Researcher: The last residue of the target's chain is an isoleucine, and it lies right in the binding site. The target is a DUF2384 domain-containing protein from Parvibium lacunae, possibly just one domain of it, and the binder is a nanobody, numbered sequentially along its chain.

Target: MRSSNLHQSMSDPIDMQEGTLMDAISILKNEYPGDEAWVNYLSVFADNLDAQDDKSQYLAVIPDKQLAAILAVKMGKNATIWFSSPCSALEKRTPKDVFENEPMGGRVLRTLLMRMPI

Starting nanobody: QVQLQESGGGLVQTGGSLRLSCKASGRTSGLDGMAWSRQAPGKQREFVASIRLSDGITYYSGSVKGRFTVSRDNAKETVYLQMNDLKPEDSAVYYCAAERWTFIGGIFELYFYWGRGTQVTVSS

Here is the predicted structure of the unmutated complex.
């Protein structure tokens, strides 16, 4: 018999005791699987990444080559809007703010992306 | 609330074919993408293929490209995975996933949904 509790799968609680929760950014940072995992993740999309001939429009907003490329593949025209907009998965901070101002913020974004099913 | 149900798994010989289906039900209007992942015993779950529901653009992992095809039927809100030239290393539980985006009040919300999985076993 299978449970059908799938609508909340984007973030499973890491609440190990009632009344105490780690924030989402700390969880994403602590659960970063490492740079080798990130390289393997990017390799899944290698053909699509290679097909992106003009990345300059994305780089104007997303100042990291790998992030700009993978976000363009995964989100298309929404990539730059997402990077600049508050996001509940990031405690309503923008990905731009997290990337630029959070200690090891790049790991936070990489972890978030690697958890997406698509 | 979206529920995903996979079907079409089973036992097949090396070189054979299978077609998996994933039916989405519940609040399915506005889903932005659907995907297939798989997990073999003792291994991490890995991406297989995805389709963007708005325009039908597809993505494939290198290990399945050329052998697997993802497609959709938006009238039924069903996606398919046609698996050809199957190999023993394709044996795994195959999971369907879906994602939804909202941009309301200037805030992006990301939602992900996972199915129960269907077993595919490829015998030598």

How do they fit together?

Modeller: Every structure and binding effect I describe comes from computation, not measurement. The binder's Ala35, Ser50 and Glu99 surround that terminal Ile118. Its CDR3 loop lies across target Met75, Ile81, Trp82, Pro86, Met116 and Pro117, and hydrogen-bonds to Ser88. Binder Tyr59 and Lys65 meet target Val73 and Asp47, respectively. This is our first baseline.

Researcher: What do Ala97 to Leu and Phe103 to Tyr, both in CDR3, do to complex formation?

Modeller: They are predicted to leave it unaffected, so the baseline stays. The pose shifts, but Leu97 rests on target Pro117 as alanine does, and Tyr103 keeps the phenylalanine's contact with target Ile81. The extra bulk and hydroxyl seem merely tolerated.

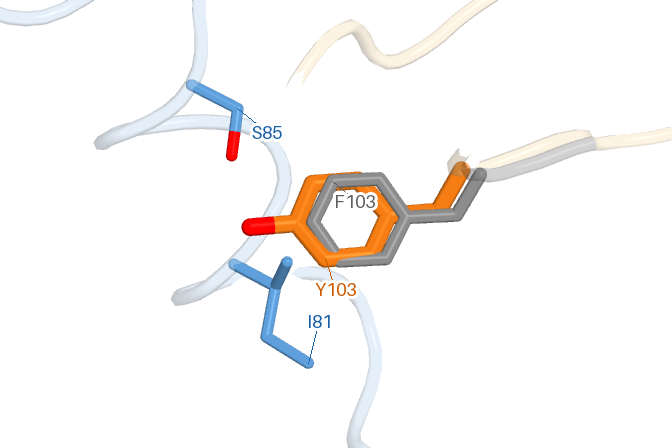
Phe103 to Tyr beside target Ile81 and Ser85, with the old side chain gray, the new one orange and target residues blue. The close-ups each come from a single predicted structure, whose polar contacts are dashed; the discussion ignores those that don't recur across predictions.

Researcher: Does the binder bind better with Ser50 to Leu, in CDR2?

Modeller: No, the prediction is about the same. Either residue sits against target Ile118. Leucine is a natural hydrophobic partner for isoleucine, but here it shifts the pose without gaining a new partner.

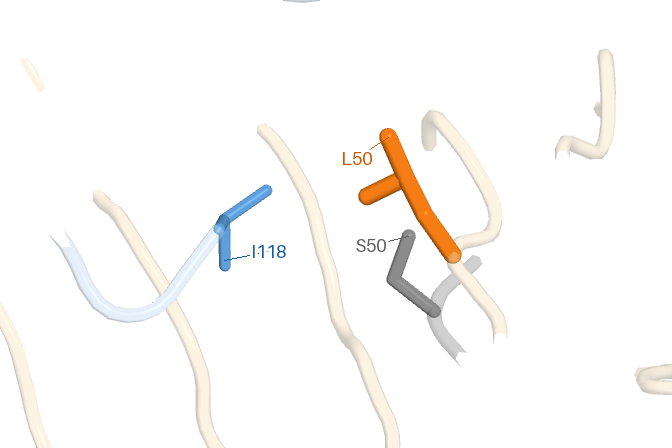
Ser50 to Leu next to target Ile118.

Researcher: With Glu109 to Gln and Tyr113 to Leu in CDR3, would it hold on more firmly?

Modeller: No, less firmly in the prediction. In the baseline, Glu109 hydrogen-bonds to target Ser88, while Tyr113 only grazes target Ser9. The mutant has no reliable pose to inspect. Losing the charged hydrogen-bond acceptor is a plausible cause, but the swaps come together.

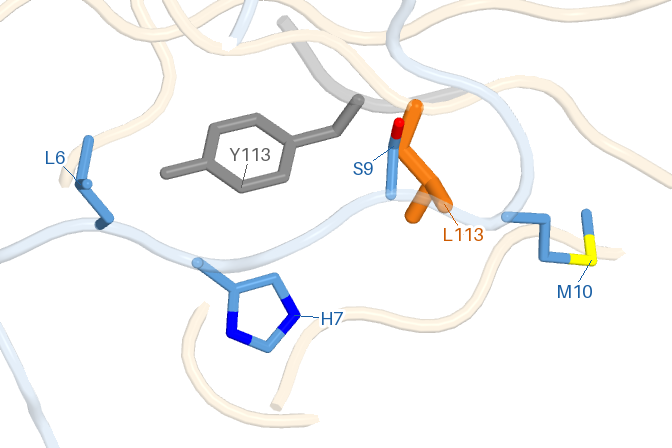
Tyr113 to Leu near target Leu6, His7, Ser9 and Met10.

Researcher: True or false: the CDR2 mutant Tyr59 to Asp and the baseline bind about equally.

Modeller: False; the mutant is predicted to bind worse, and cannot be placed with confidence. Tyr59 lies against target Asn48 and Val73 and hydrogen-bonds to the Val73 backbone. Aspartate is probably too short for that bond, and it has no ring to cover the surface.

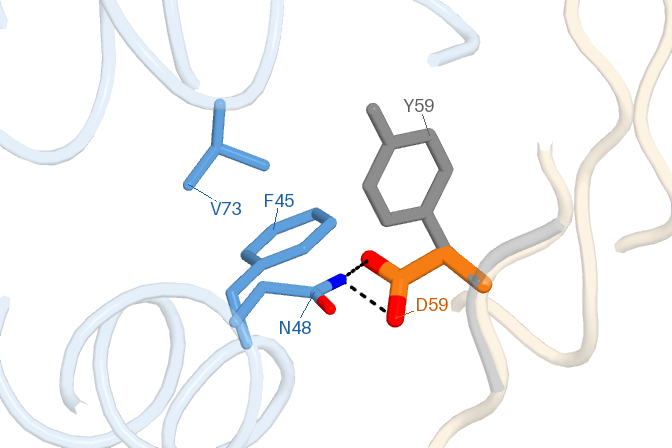
Tyr59 to Asp with target Phe45, Asn48 and Val73.

Researcher: Suppose we swap Leu110 to Trp and Tyr113 to Ser, both in CDR3. Is that an upgrade?

Modeller: No, more of a wash in the model. Leu110 just brushes target Trp82, Cys87 and Met116; in a shifted pose, tryptophan settles against target Met75. Ser113 gives up the faint contact with target Ser9, which suggests that tyrosine is dispensable. The baseline is unchanged.

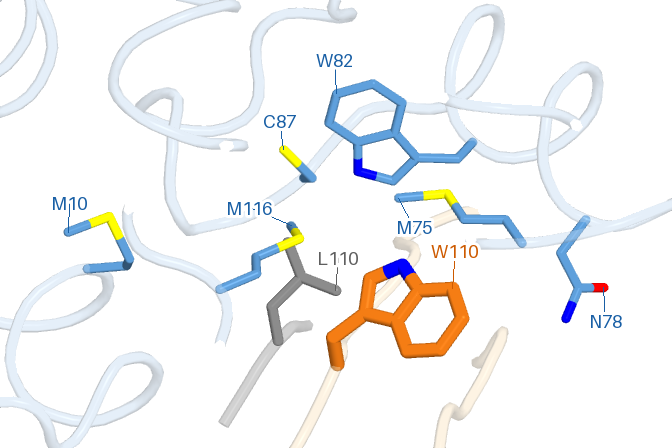
Leu110 to Trp among target Met10, Met75, Asn78, Trp82, Cys87 and Met116.

Researcher: Does Leu110 to Asp improve or worsen binding?

Modeller: It worsens predicted binding greatly, and no dependable pose emerges. Leucine's contacts are light, but its target neighbours, Trp82, Cys87 and Met116, are nonpolar. A carboxylate there would probably shed water with nothing to compensate.

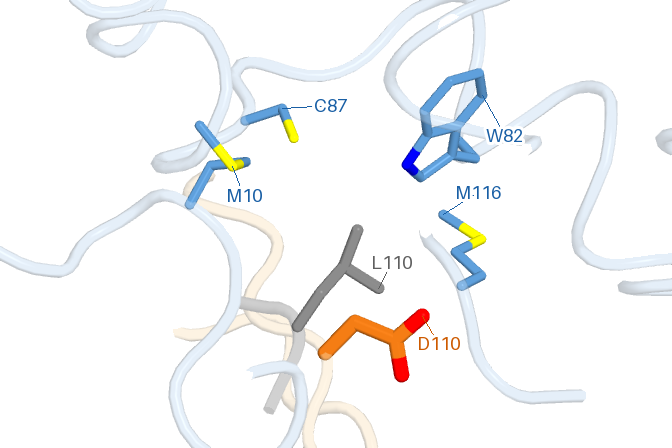
Leu110 to Asp near target Met10, Trp82, Cys87 and Met116.

Researcher: How does Arg52 to Lys, in CDR2, affect complex formation?

Modeller: No real effect is predicted. Arginine skims target Val73, Lys74 and Gly76. Lysine keeps the positive charge and hydrogen-bonds to the Val73 backbone as the pose moves, but an extra bond that competes with water may be worth little.

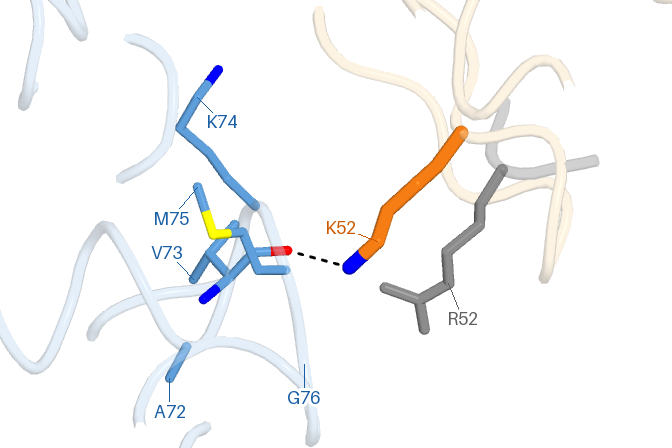
Arg52 to Lys alongside target Ala72, Val73, Lys74, Met75 and Gly76.

Researcher: Is binding better with Gly33 to Ser, in CDR1?

Modeller: No, it is computed to be about the same. Serine turns a glancing contact with target Ile118 into proper packing, and binder Tyr111 reaches target His7. Those additions are apparently too minor to matter.

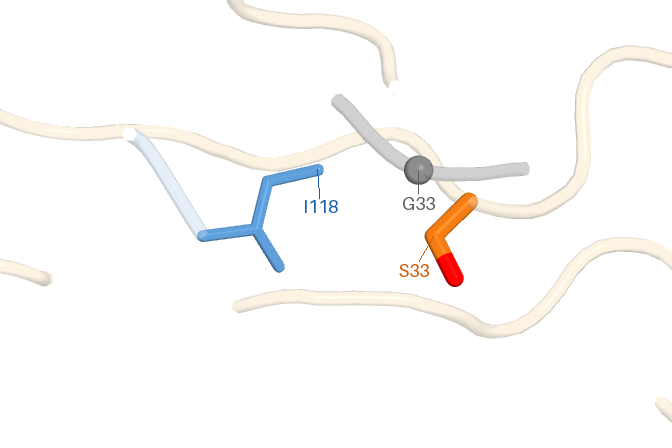
Gly33 to Ser beside target Ile118.

Researcher: Would Ser54 to Glu in CDR2, with Tyr111 to Asn in CDR3, give a firmer hold?

Modeller: Yes, a firmer one is predicted, and this mutant becomes the baseline. Neither position touches the target steadily before or after, so their contacts don't explain it. The pose shifts, letting binder Arg52 hydrogen-bond to the target's Val73 backbone and binder Trp101 meet target Met116. Neither swap can be credited alone.

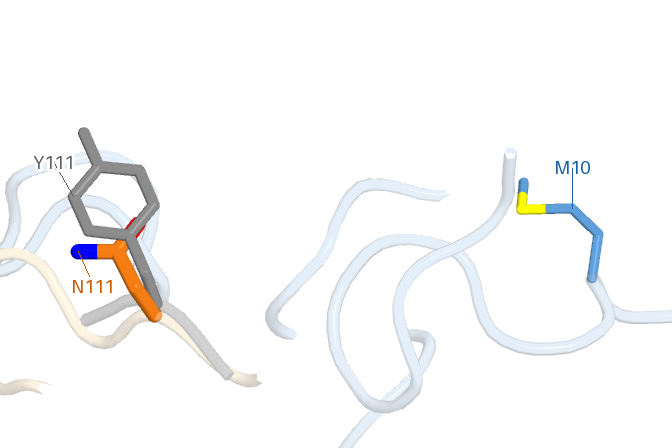
Tyr111 to Asn, shown with target Met10.

Researcher: My claim is that Glu109 to Asp binds about as well as this baseline. True or false?

Modeller: False; it is predicted to bind better, and we carry it forward. Glutamate hydrogen-bonds to target Ser88, whereas aspartate engages both its side chain and its backbone. Nearby contacts rearrange, with binder Trp101 and Phe108 gaining target Asn78, and Phe103 and Phe108 leaving target Ser85. The same charge on a shorter arm seems to fit this loop more closely.

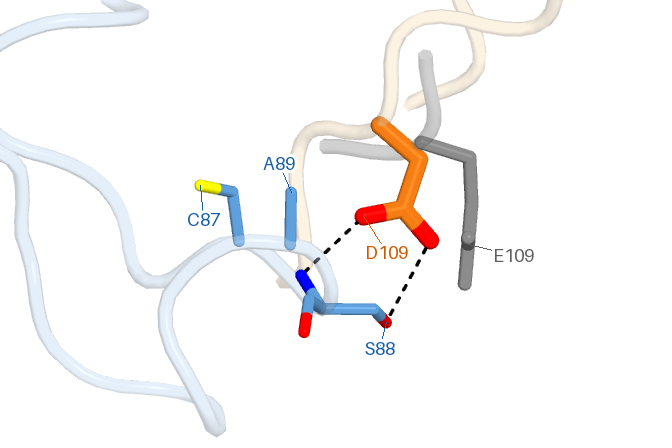
Glu109 to Asp at target Cys87, Ser88 and Ala89.

Researcher: Would swapping Gly106 to Thr, in CDR3, be an upgrade?

Modeller: No, the model makes it a wash. Both residues only skirt target Ser85 and Pro86, and binder Ala97 loses its contact with target Pro117. There seems to be room for threonine but little for it to grip.

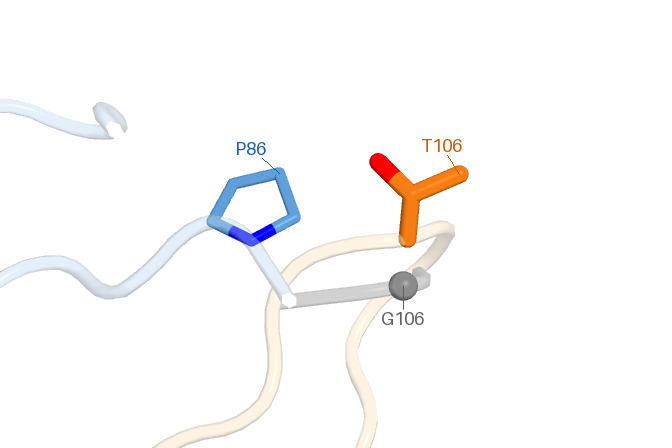
Gly106 to Thr near target Pro86.

Researcher: Does Met34 to Trp, in CDR1, help or hurt?

Modeller: Neither; it looks neutral in the prediction. Tryptophan makes no more contact with target Ile118 than methionine's faint touch. Elsewhere, binder Leu110 takes over target Met75 from Phe108, apparently an even trade.

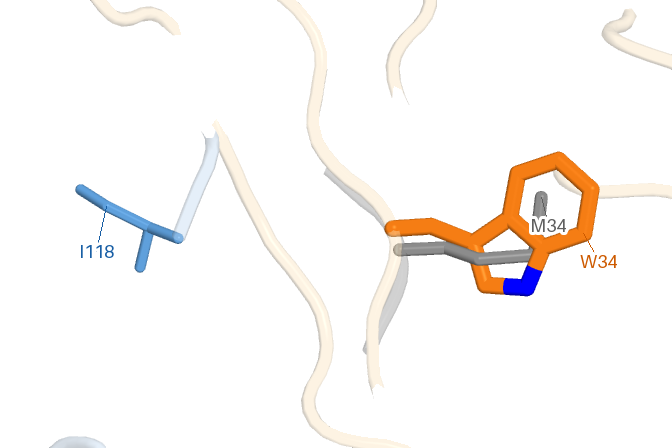
Met34 to Trp, shown with target Ile118.

Researcher: What happens to complex formation with Ile104 to His and Asp109 to Ile, both in CDR3?

Modeller: It is predicted to be disfavoured. Position 104 has no lasting target contact either way. Isoleucine cannot make aspartate's hydrogen bonds to target Ser88, and in the shifted pose binder Phe108 leaves target Met75 and Asn78. I suspect the lost bonds, though the histidine may contribute.

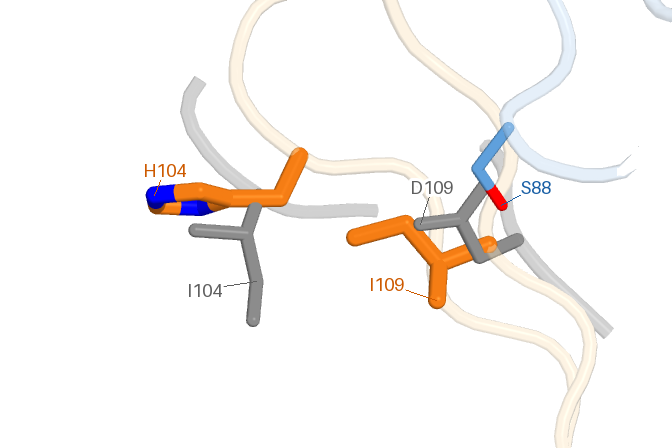
Asp109 to Ile and Ile104 to His with target Ser88, the old binder laid onto the new pose.

Researcher: Does it bind better with Ile107 to Asn and Asp109 to Asn, again in CDR3?

Modeller: No, it is predicted to be far worse. Ile107 nestles against target Pro86, Cys87 and Lys92, while polar asparagine scarcely reaches Pro86. Asn109 keeps a hydrogen bond to target Ser88 but loses the backbone bond and the charge. Both swaps loosen contacts with the same target loop, and their shares can't be separated.

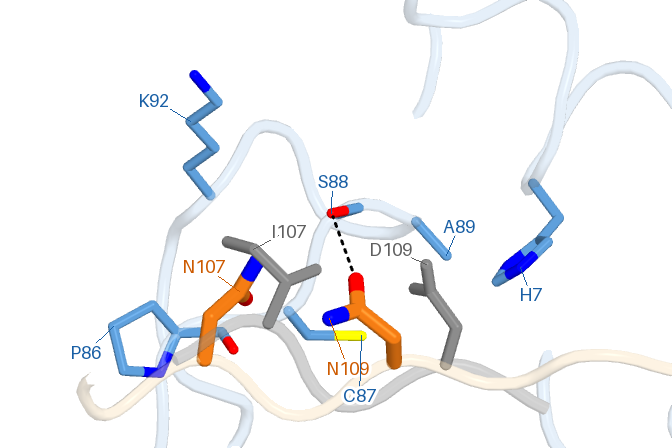
Ile107 to Asn and Asp109 to Asn with target His7, Pro86, Cys87, Ser88, Ala89 and Lys92.

Researcher: Would the CDR3 swaps Glu99 to Arg, Ile107 to Leu and Leu110 to Phe hold the target more firmly?

Modeller: Yes, more firmly by prediction, making this the new baseline. Arg99 keeps glutamate's contact with target Ile118 and adds a hydrogen bond to the target's Lys74 backbone. Leu107 retains target Pro86 and Lys92 but lets go of Cys87. Phe110 covers target Trp82 and Met116, as leucine does, and takes over Met75 from binder Phe108. Arginine's reach and an aromatic ring among methionines could both help, but no swap is tested alone.

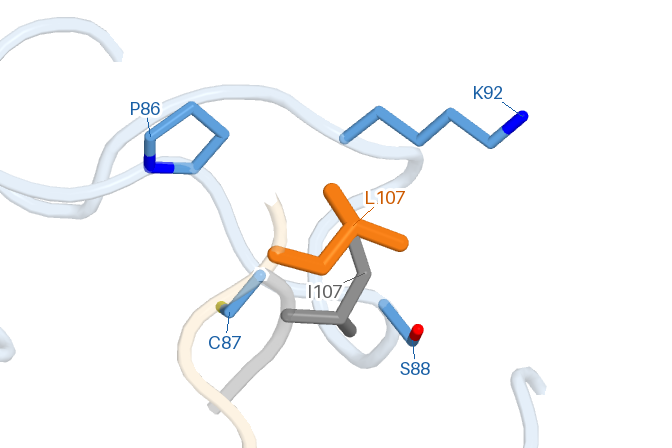
Ile107 to Leu against target Pro86, Cys87, Ser88 and Lys92.

Researcher: True or false: with Gly106 to Asp and Asp109 to Lys, binding roughly matches the baseline.

Modeller: False; predicted binding is much worse. Position 106 stays at the fringe of target Pro86. Long, positive Lys109 makes neither of aspartate's hydrogen bonds and hardly meets target Ser88. That fits a preference for an acid at 109, although the new charge at 106 could also cost something.

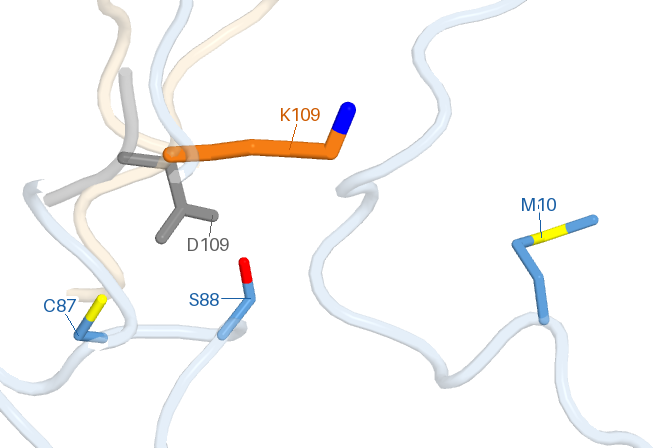
Asp109 to Lys near target Met10, Cys87 and Ser88.

Researcher: Suppose we take Gly33 to Phe with Arg99 to Trp. An upgrade?

Modeller: No, a large predicted downgrade. Phe33 trades glycine's light touch on target Ile118 for equally light ones on Val73 and Lys74. Trp99 lies on target Pro117 and Ile118 but lacks arginine's bond to the Lys74 backbone. The pose shifts, parting binder Phe110 from target Trp82 and breaking a salt bridge that Glu54 makes to target Lys77 in this baseline. The two large side chains may crowd the target's tail.

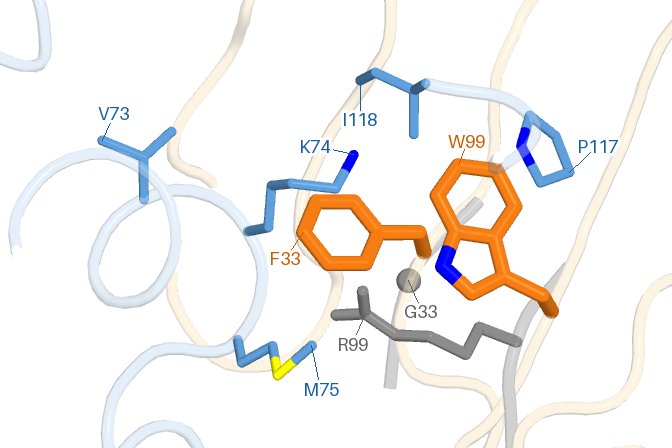
Arg99 to Trp and Gly33 to Phe around target Val73, Lys74, Met75, Pro117 and Ile118.

Researcher: Do Ser50 to Glu, Arg52 to Glu and Leu107 to Phe improve or worsen binding?

Modeller: They worsen it greatly in the prediction. Glu50 gains a salt bridge to target Lys74 and packs against Ile118, Glu52 stays peripheral like the arginine, and Phe107 adds target Cys87 to leucine's contacts. Those gains don't explain the drop. However, binder Glu54 loses target Lys77, and binder Arg99 ends up near the like charge of target Lys74. Clustering acids in CDR2 may upset the local charge pairing.

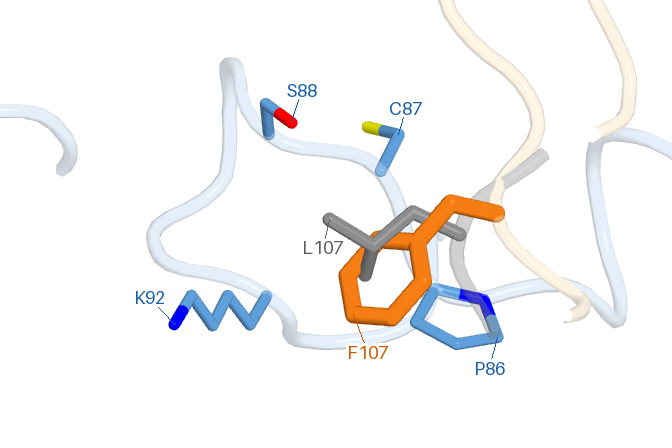
Leu107 to Phe beside target Pro86, Cys87, Ser88 and Lys92.

Researcher: Which design comes out best overall?

Modeller: The one carrying Ser54 to Glu, Glu99 to Arg, Ile107 to Leu, Glu109 to Asp, Leu110 to Phe and Tyr111 to Asn. It is predicted to bind far better than the start, with a confidently modelled interface.

Final nanobody: QVQLQESGGGLVQTGGSLRLSCKASGRTSGLDGMAWSRQAPGKQREFVASIRLEDGITYYSGSVKGRFTVSRDNAKETVYLQMNDLKPEDSAVYYCAARRWTFIGGLFDFNFYWGRGTQVTVSS

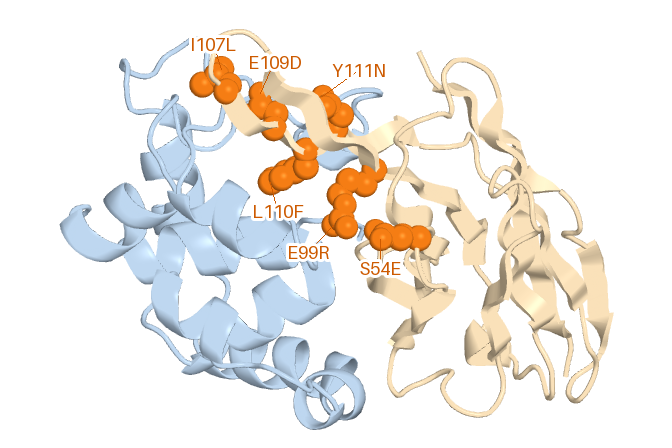
The whole final complex, with the target pale blue, the binder pale orange and side chains that differ from the start as orange spheres.

Researcher: So what does this target want from a binder?

Modeller: The predictions favour a short acid at binder position 109, bonding to both the side chain and backbone of target Ser88. Around it they favour hydrophobic residues: leucine or isoleucine at 107 on target Pro86, and a nonpolar side chain such as phenylalanine at 110 among target Met75, Trp82 and Met116. They also favour keeping Tyr59 on target Val73.

Binder Phe108 on target Ile81 and Trp82, and Phe112 and Trp114 on target Pro117, complete the nonpolar core, though no mutant tests them. Arg99 and Glu54 add polar links to the target's Lys74 backbone and Lys77, with benefits seen only in combination.

The predictions argue against aspartate at 59 or 110. Less certainly, because other swaps accompany them, they argue against losing the acid at 109, a polar residue at 107, paired bulky aromatics at 33 and 99, and acids at both 50 and 52.